# Reading a minibinder interface, side chain by side chain

A proline closes the first helix of the target, a DUF3634 family protein from Puniceicoccales. That largely hydrophobic helix and the neighboring strands form the site for a 74-residue minibinder.

Target sequence: MKIASTIRRFLPGTAFVIEIRQGEIRQHSSQKIPSPFLSTLKDKLESEAIESGAIYGVRQSNNITLAFSKEIPKNMRQPLLNTWHIHKQKFR

Starting binder: DFLSEDEIIEAIFIINFKVQEEVKKAPKKRRGEVLEKLIRKYFKKLLEKISEEYKKEVEEVKEYMLNFLKKLLQ

Co-folded model of the target and the binder:
């Protein structure tokens, strides 16, 4: 039901997953995620004490935006999007 | 304990990328064989961690991902 519909809808357009587990990040991506973005993400996760969650890179037209699991605080999302936009040209 | 619905979705996204990375290491003529083997391996492990109510749906996703990746890697 929700699992299958979510996968069918979003899997083809998803460029990466950043897994957050026990406060550490693990990237799963077809291409390298820019190091400056990952560094900023690590700093923000530590500052907000985020221990788990996921961040998805989602293709929209000729762009990649971010989607966030519920563990990622709403006040963190726009700053992460802004940081992503600065560095996204390095992700192919 | 069994994975939540959201954790199952996350695991499936991760399997997608792990399988793609590993299949690319195999010779092109063996990629179809390697793909099926890896999909079976990773989904077997996932199915052991989920409650019975999700197993049928996750089996459907396994078949979807196999077909999707066969087309993608051709």
């Amino acid at each position: 039901m929700k699992i299958a519909s979510t996968i069918r809808r979003f899997l083809p357009g998803t460029a990466f997953v950043i897994e957050i587990r026990q406060g550490e990040i693990r990237q799963h991506s077809s291409q390298k995620i820019p190091s400056p973005f990952l560094s900023t993400l690590k700093d923000k996760l530590e500052s907000e004490a985020i221990e788990s969650g996921a961040i998805y890179g989602v293709r929209q037209s000729n762009n990649i935006t971010l989607a966030f699991s519920k563990e990622i605080p709403k006040n963190m999302r726009q700053p992460l999007l802004n940081t992503w936009h600065i560095h996204k040209q390095k992700f192919r | 304990d069994f994975l939540s619905e959201d954790e199952i979705i996350e695991a499936i996204f991760i399997i997608n990328f792990k399988v793609q990375e590993e299949v690319k290491k195999a010779p092109k003529k063996r990629r179809g064989e390697v793909l099926e083997k890896l999909i079976r391996k990773y989904f077997k492990k996932l199915l052991e961690k989920i409650s019975e109510e999700y197993k049928k749906e996750v089996e459907e996703v396994k078949e979807y991902m196999l077909n999707f990746l066969k087309k993608l890697l051709q």

The structures and binding effects described here are all computed, and none has been measured.

The binder meets the site with helices 1 and 3. Every substitution is in the binder, and each mutant is built from and compared with the running best, initially the starting design.

## Mutant 1

Q: I14, in binder helix 1, packs against the target's strand residues E19 and H28. What does I to S at position 14 do?

A: Predicted affinity falls. Serine only grazes target H28, and contacts shift elsewhere, including a new salt bridge from binder E7 to target R21. A small polar side chain probably covers the strands too poorly.

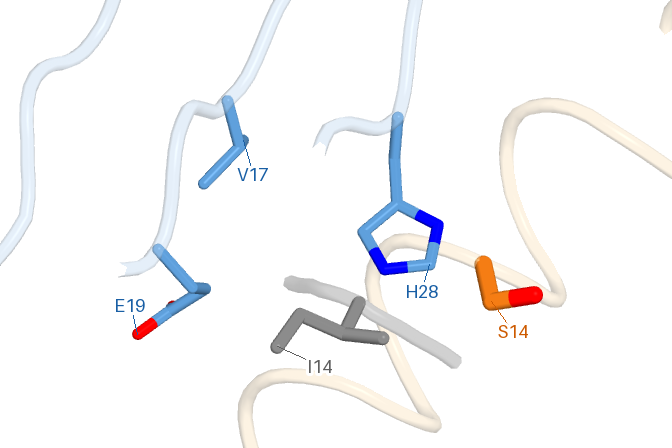
I to S at position 14 near target V17, E19 and H28, with the old side chain gray, the new one orange and target residues blue. Dashes in these pictures mark polar contacts in a single prediction; only those that persist from model to model count as bonds in the text.

## Mutant 2

Q: Besides I14 on the strands, the binder rests Y64 on target I7 and R8, and F68 on target L11 and P12, both from helix 3. What follows from I to N at position 14, Y to D at 64 and F to Q at 68?

A: The mutant comes out far behind in the prediction, with no reliable placement on the target. Losing so much nonpolar surface is a plausible cause, though no single substitution can be blamed.

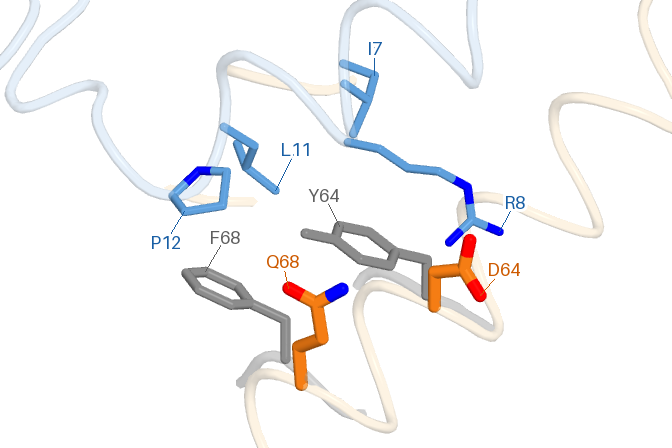
Y to D at position 64 and F to Q at 68, overlaid on the earlier pose beside target I7, R8, L11 and P12.

## Mutant 3

Q: Binder I12, in helix 1, touches target I7. How does I to L at position 12 fare?

A: Predicted affinity is about the same, and the running best stays. Leucine keeps the contact, suggesting that either isomer supplies enough hydrophobic surface.

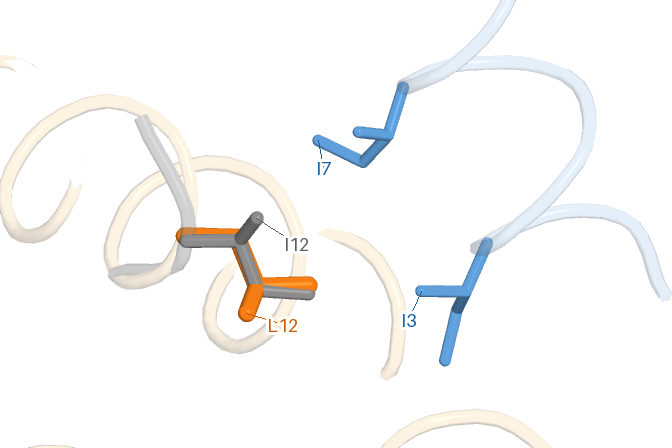
I to L at position 12, with target I3 and I7.

## Mutant 4

Q: Binder K71, late in helix 3, has no lasting contact with the target. What comes of K to I at position 71?

A: The mutant is expected to be a much weaker binder. Isoleucine makes no lasting contact either, so the contacts leave this unexplained.

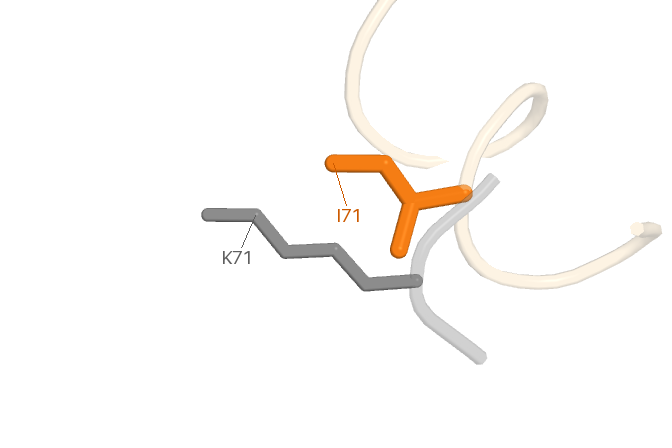
K to I at position 71, with no target residue close enough to draw.

## Mutant 5

Q: Binder E5, early in helix 1, lies against target K2 and I3. What about E to D at position 5?

A: Predicted affinity holds roughly level, and the substitution is not kept. Aspartate retains both contacts and forms a salt bridge with K2, perhaps too exposed to water to add much.

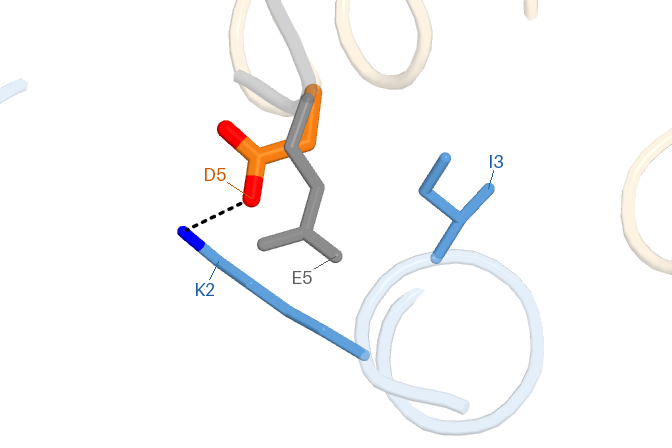
E to D at position 5, with target K2 and I3.

## Mutant 6

Q: In binder helix 1, I9 touches target I3 and T6. F13 nestles among target I7, F10, L11, T14, V17 and Y56, while F17 covers target T14 through V17, H28 and S29. What happens with I to K at position 9, F to W at 13 and F to Y at 17?

A: Predicted affinity falls sharply, and the model finds no convincing binding arrangement. The larger rings may crowd the site, or lysine may sit poorly by the positively charged target helix; these effects cannot be separated.

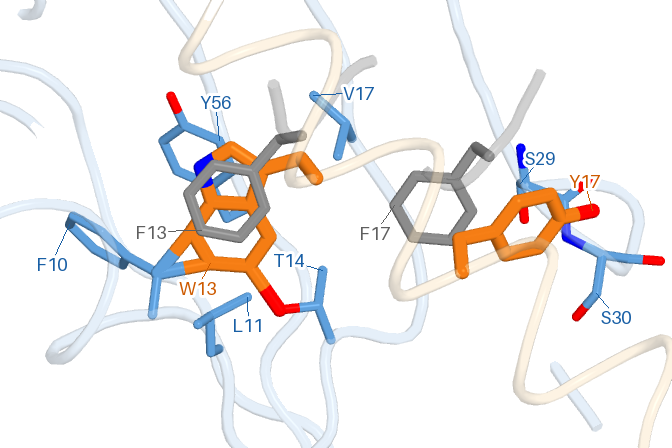
F to W at position 13 and F to Y at 17, near target F10, L11, T14, V17, S29 and Y56.

## Mutant 7

Q: Binder M65, in helix 3, just brushes target L11. What is the effect of M to V at position 65?

A: Predicted affinity rises, and this becomes the running best. Valine lightly touches target I7 and L11, while binder D6 loses its salt bridge to target K70. A compact, less flexible side chain may fit better, but such faint contacts explain little.

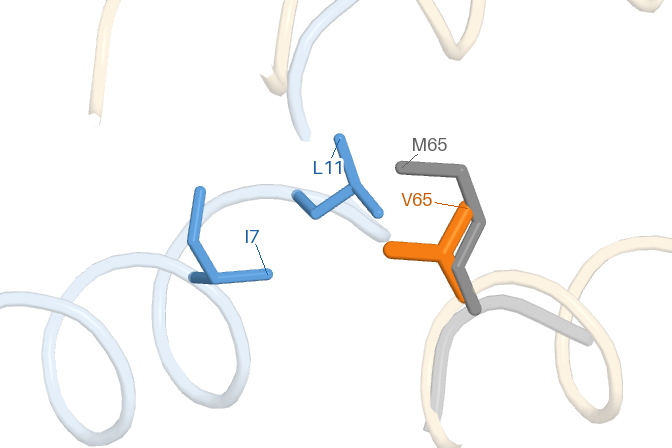
M to V at position 65, with target I7 and L11.

## Mutant 8

Q: In binder helix 1, I8 touches target I3, I9 touches target K2, I3 and T6, and E21 grazes target S29. How do I to V at position 8, I to Q at 9 and E to S at 21 fare together?

A: The mutant comes out ahead in the prediction, and all three carry forward. V8 still meets target I3, Q9 keeps target I3 and T6, and S21 has no lasting contact. Glutamine may suit a partly exposed spot beside threonine, but the credit cannot be divided.

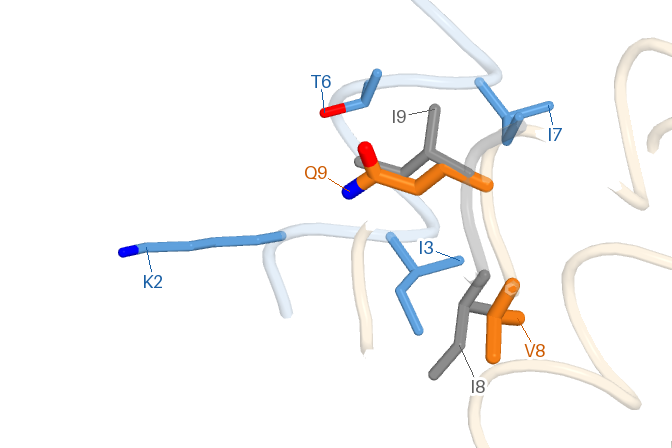
I to V at position 8 and I to Q at 9, with target K2, I3, T6 and I7.

## Mutant 9

Q: Binder N16, in helix 1, leans on target L11. What does N to Y at position 16 bring?

A: Predicted affinity is lower. Tyrosine also packs against L11 but finds no new partner, so its bulk may be awkward to accommodate.

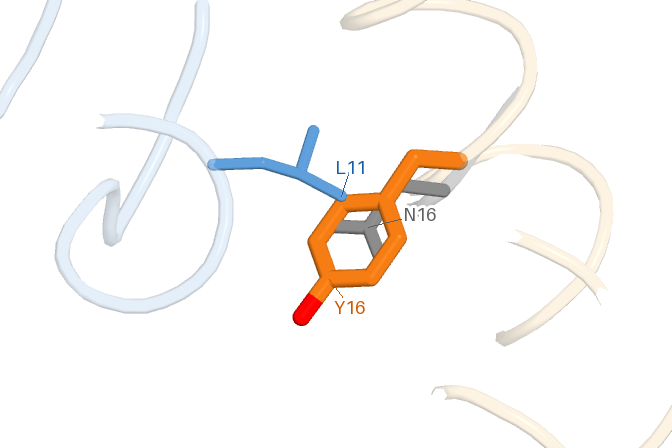
N to Y at position 16, with target L11.

## Mutant 10

Q: Binder F68 covers L11 and P12 at the end of the target helix. What follows from F to V at position 68?

A: The mutant falls far behind in the prediction and cannot be placed with confidence. Valine is hydrophobic too, but probably too short to replace the ring against leucine and proline.

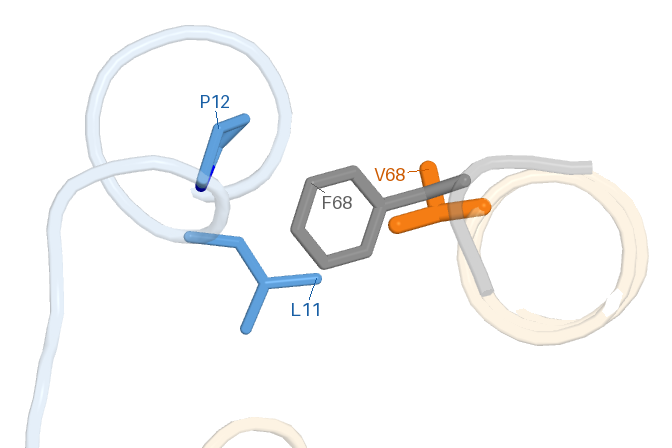
F to V at position 68, with target L11 and P12.

## Mutant 11

Q: In binder helix 1, V8 touches target I3, F17 spans target T14 through V17, H28 and S29, and K18 skims target H28. What about V to A at position 8, F to Y at 17 and K to R at 18?

A: Predicted affinity is much lower. Y17 keeps the ring's contacts and adds hydrogen bonds to the backbone of target T14 and A15. A8 only grazes target I3, and R18 still skims target H28. Thinner packing or the cost of burying a hydroxyl could be responsible, but neither is tested alone.

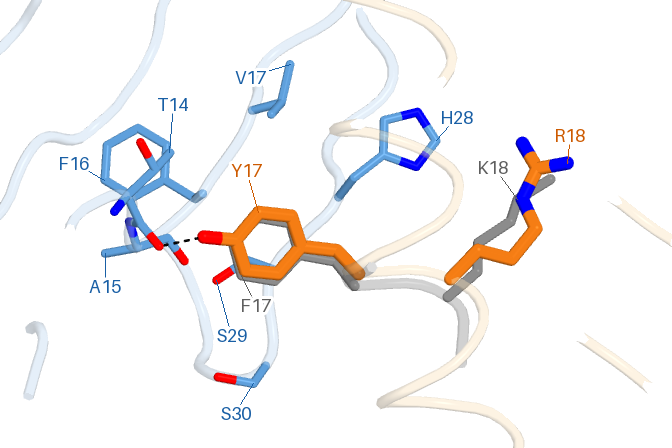
F to Y at position 17 and K to R at 18, near target T14 through V17, H28 and S29.

## Mutant 12

Q: With binder F17 spread over target T14 through V17, H28 and S29, what does F to M at position 17 do?

A: A weaker binder is expected. Methionine keeps target A15, F16 and H28, while binder I14 picks up target V17. The flexible, unbranched chain may fill this surface less snugly.

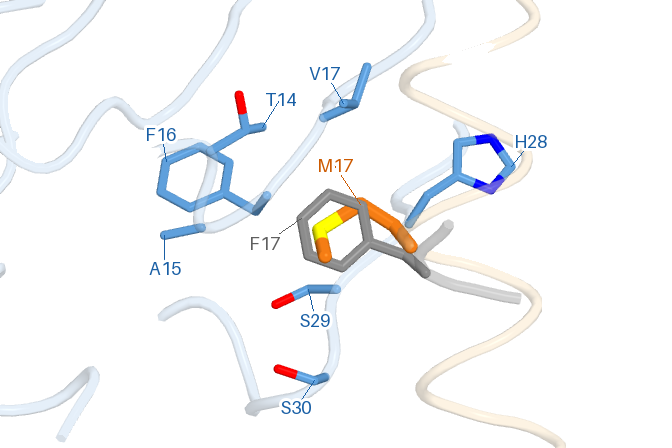
F to M at position 17, with target T14 through V17, H28 and S29.

## Mutant 13

Q: Starting from the same F17 ring on the target's strands, what does F to L at position 17 do?

A: The mutant is expected to be a stronger binder and becomes the running best. Leucine packs against target A15, F16, V17 and H28; binder F13 gains target T6, and binder I14 gains target V17. Leucine touches less than phenylalanine, so its compact, branched shape may help by letting helix 1 settle closer.

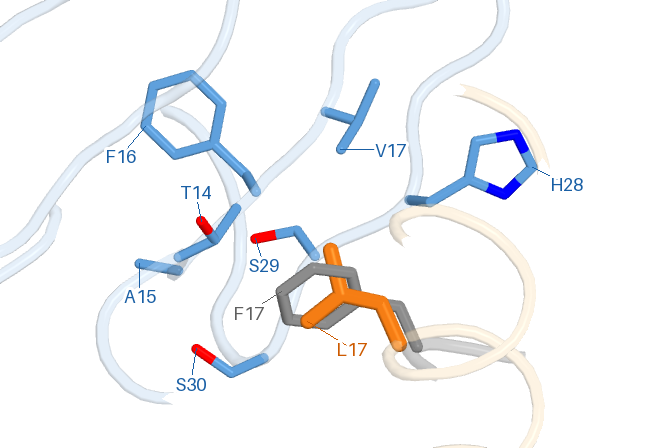
F to L at position 17, with target T14 through V17, H28 and S29.

## Mutant 14

Q: Binder F68 still lies on target L11 and P12. With L17 now in the binder, how does F to V at position 68 fare?

A: Predicted affinity again falls steeply. Valine loses P12 and scarcely reaches L11. Among other shifts, binder I14 leaves target V17 and E19, and binder E57 loses its hydrogen bond to the backbone of target K2. The ring may help seat the whole binder.

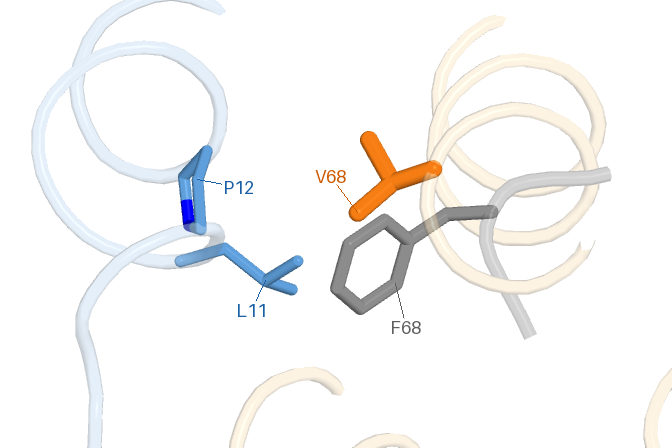
F to V at position 68, beside target L11 and P12.

## Mutant 15

Q: Binder E5 sits against target K2 and I3. What comes of E to L at position 5?

A: The prediction shows little change, so glutamate stays. Leucine touches only I3. Together with the aspartate result, this suggests that charge matters little here.

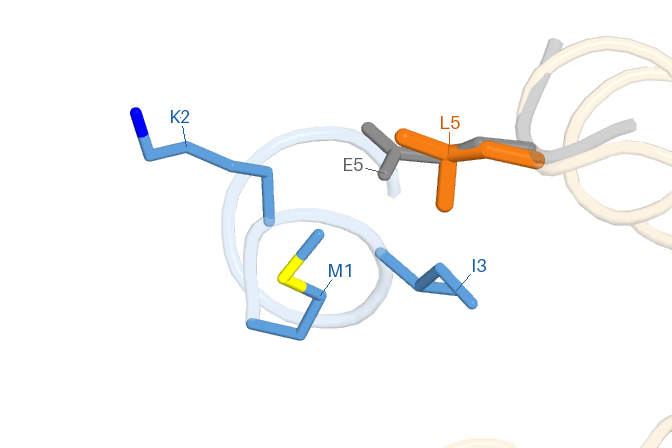
E to L at position 5, with target M1, K2 and I3.

## Mutant 16

Q: Binder I14 now packs against target V17, E19 and H28. What is the effect of I to M at position 14?

A: The mutant comes out far behind in the prediction. Methionine keeps E19 and H28 but loses V17; binder F13 leaves target Y56, and binder L17 gains target S29. Since serine also trails, isoleucine's branched shape probably matters along with its hydrophobicity.

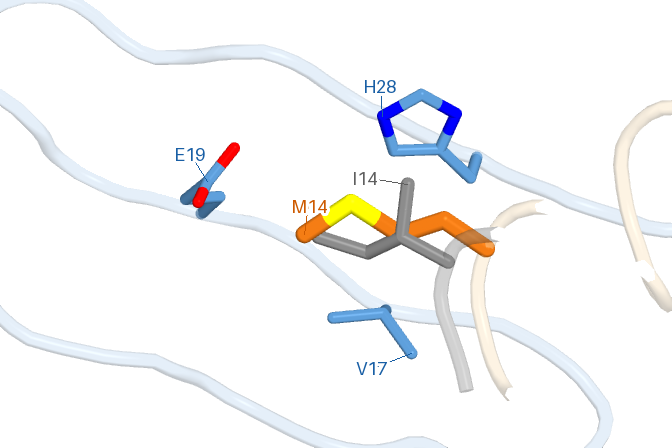
I to M at position 14, with target V17, E19 and H28.

## Mutant 17

Q: Binder Y64 rests on target I7 and R8. What does Y to D at position 64 do alone?

A: Predicted affinity is far lower, and no dependable pose emerges. Aspartate could in principle pair with arginine, but it probably cannot replace a ring covering isoleucine and arginine's nonpolar stem.

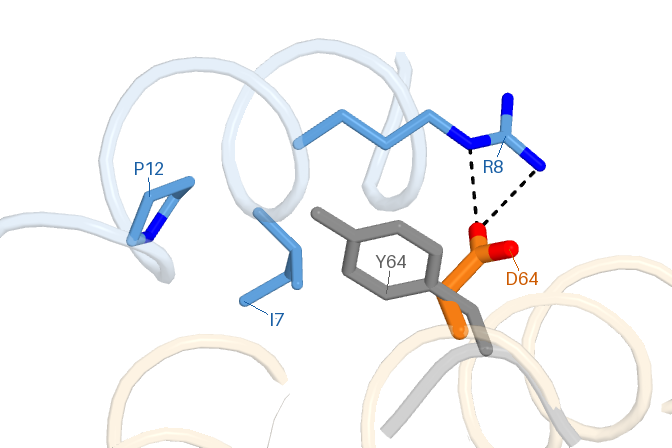
Y to D at position 64, with target I7, R8 and P12.

## Mutant 18

Q: Binder L17 touches target A15 through V17 and H28, and binder F68 covers target L11 and P12. From helix 3, E57 packs against target M1, I3 and A4 and hydrogen-bonds to the backbone of target K2 through A4. What follows from L to R at position 17, E to D at 57 and F to L at 68?

A: A much weaker binder is expected, and its placement is uncertain. Charge on a nonpolar patch, a shorter reach to the backbone and the missing ring could each contribute.

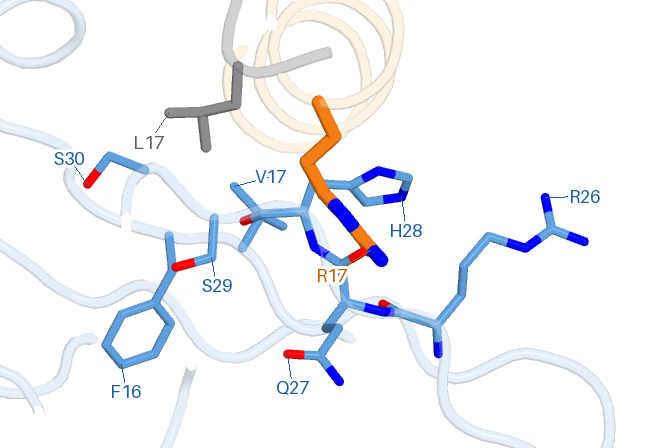
L to R at position 17, overlaid on the earlier pose near target F16, V17, H28 and S29.

## Mutant 19

Q: Given binder F68's contacts with target L11 and P12, how does F to T at position 68 fare?

A: Predicted affinity falls a long way. Threonine makes no lasting target contact. Like valine, it is probably too short, and its hydroxyl offers these nonpolar side chains little.

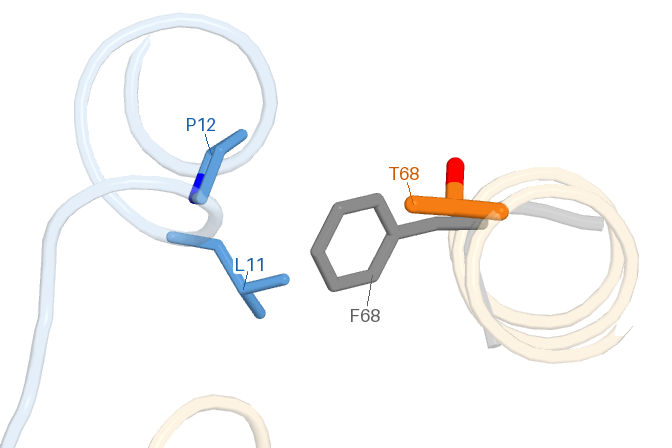
F to T at position 68, with target L11 and P12.

## What this target wants from a binder

The best design overall is mutant 13. It carries I to V at position 8, I to Q at 9, F to L at 17, E to S at 21 and M to V at 65. Its predicted affinity is far higher than the starting design's, and its interface is modelled with confidence.

Final binder: DFLSEDEVQEAIFIINLKVQSEVKKAPKKRRGEVLEKLIRKYFKKLLEKISEEYKKEVEEVKEYVLNFLKKLLQ

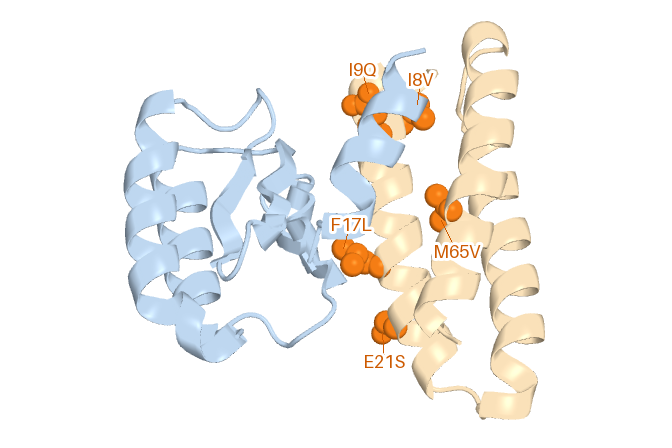
The final complex, with the target pale blue, the binder pale orange and side chains that differ from the start as orange spheres.

The predictions favor aromatic rings on the target helix: binder Y64 on target I7 and R8, and binder F68 on target L11 and P12. On the target's strands they favor branched hydrophobic side chains, isoleucine at binder position 14 and leucine at 17. Binder F13 bridges helix and strands, and binder E57 caps the exposed backbone at the start of the target helix. Both look central, though neither is changed alone.

Around this core, the predictions favor valine at binder position 65 and, as a group, V8, Q9 and S21. They tolerate aspartate or leucine at 5, and leucine at 12. They argue against short side chains at 64 and 68, serine or methionine at 14, methionine at 17, tyrosine at 16 and, for unclear reasons, isoleucine at 71. Throughout, a close nonpolar fit appears to count for more than an added salt bridge or hydrogen bond.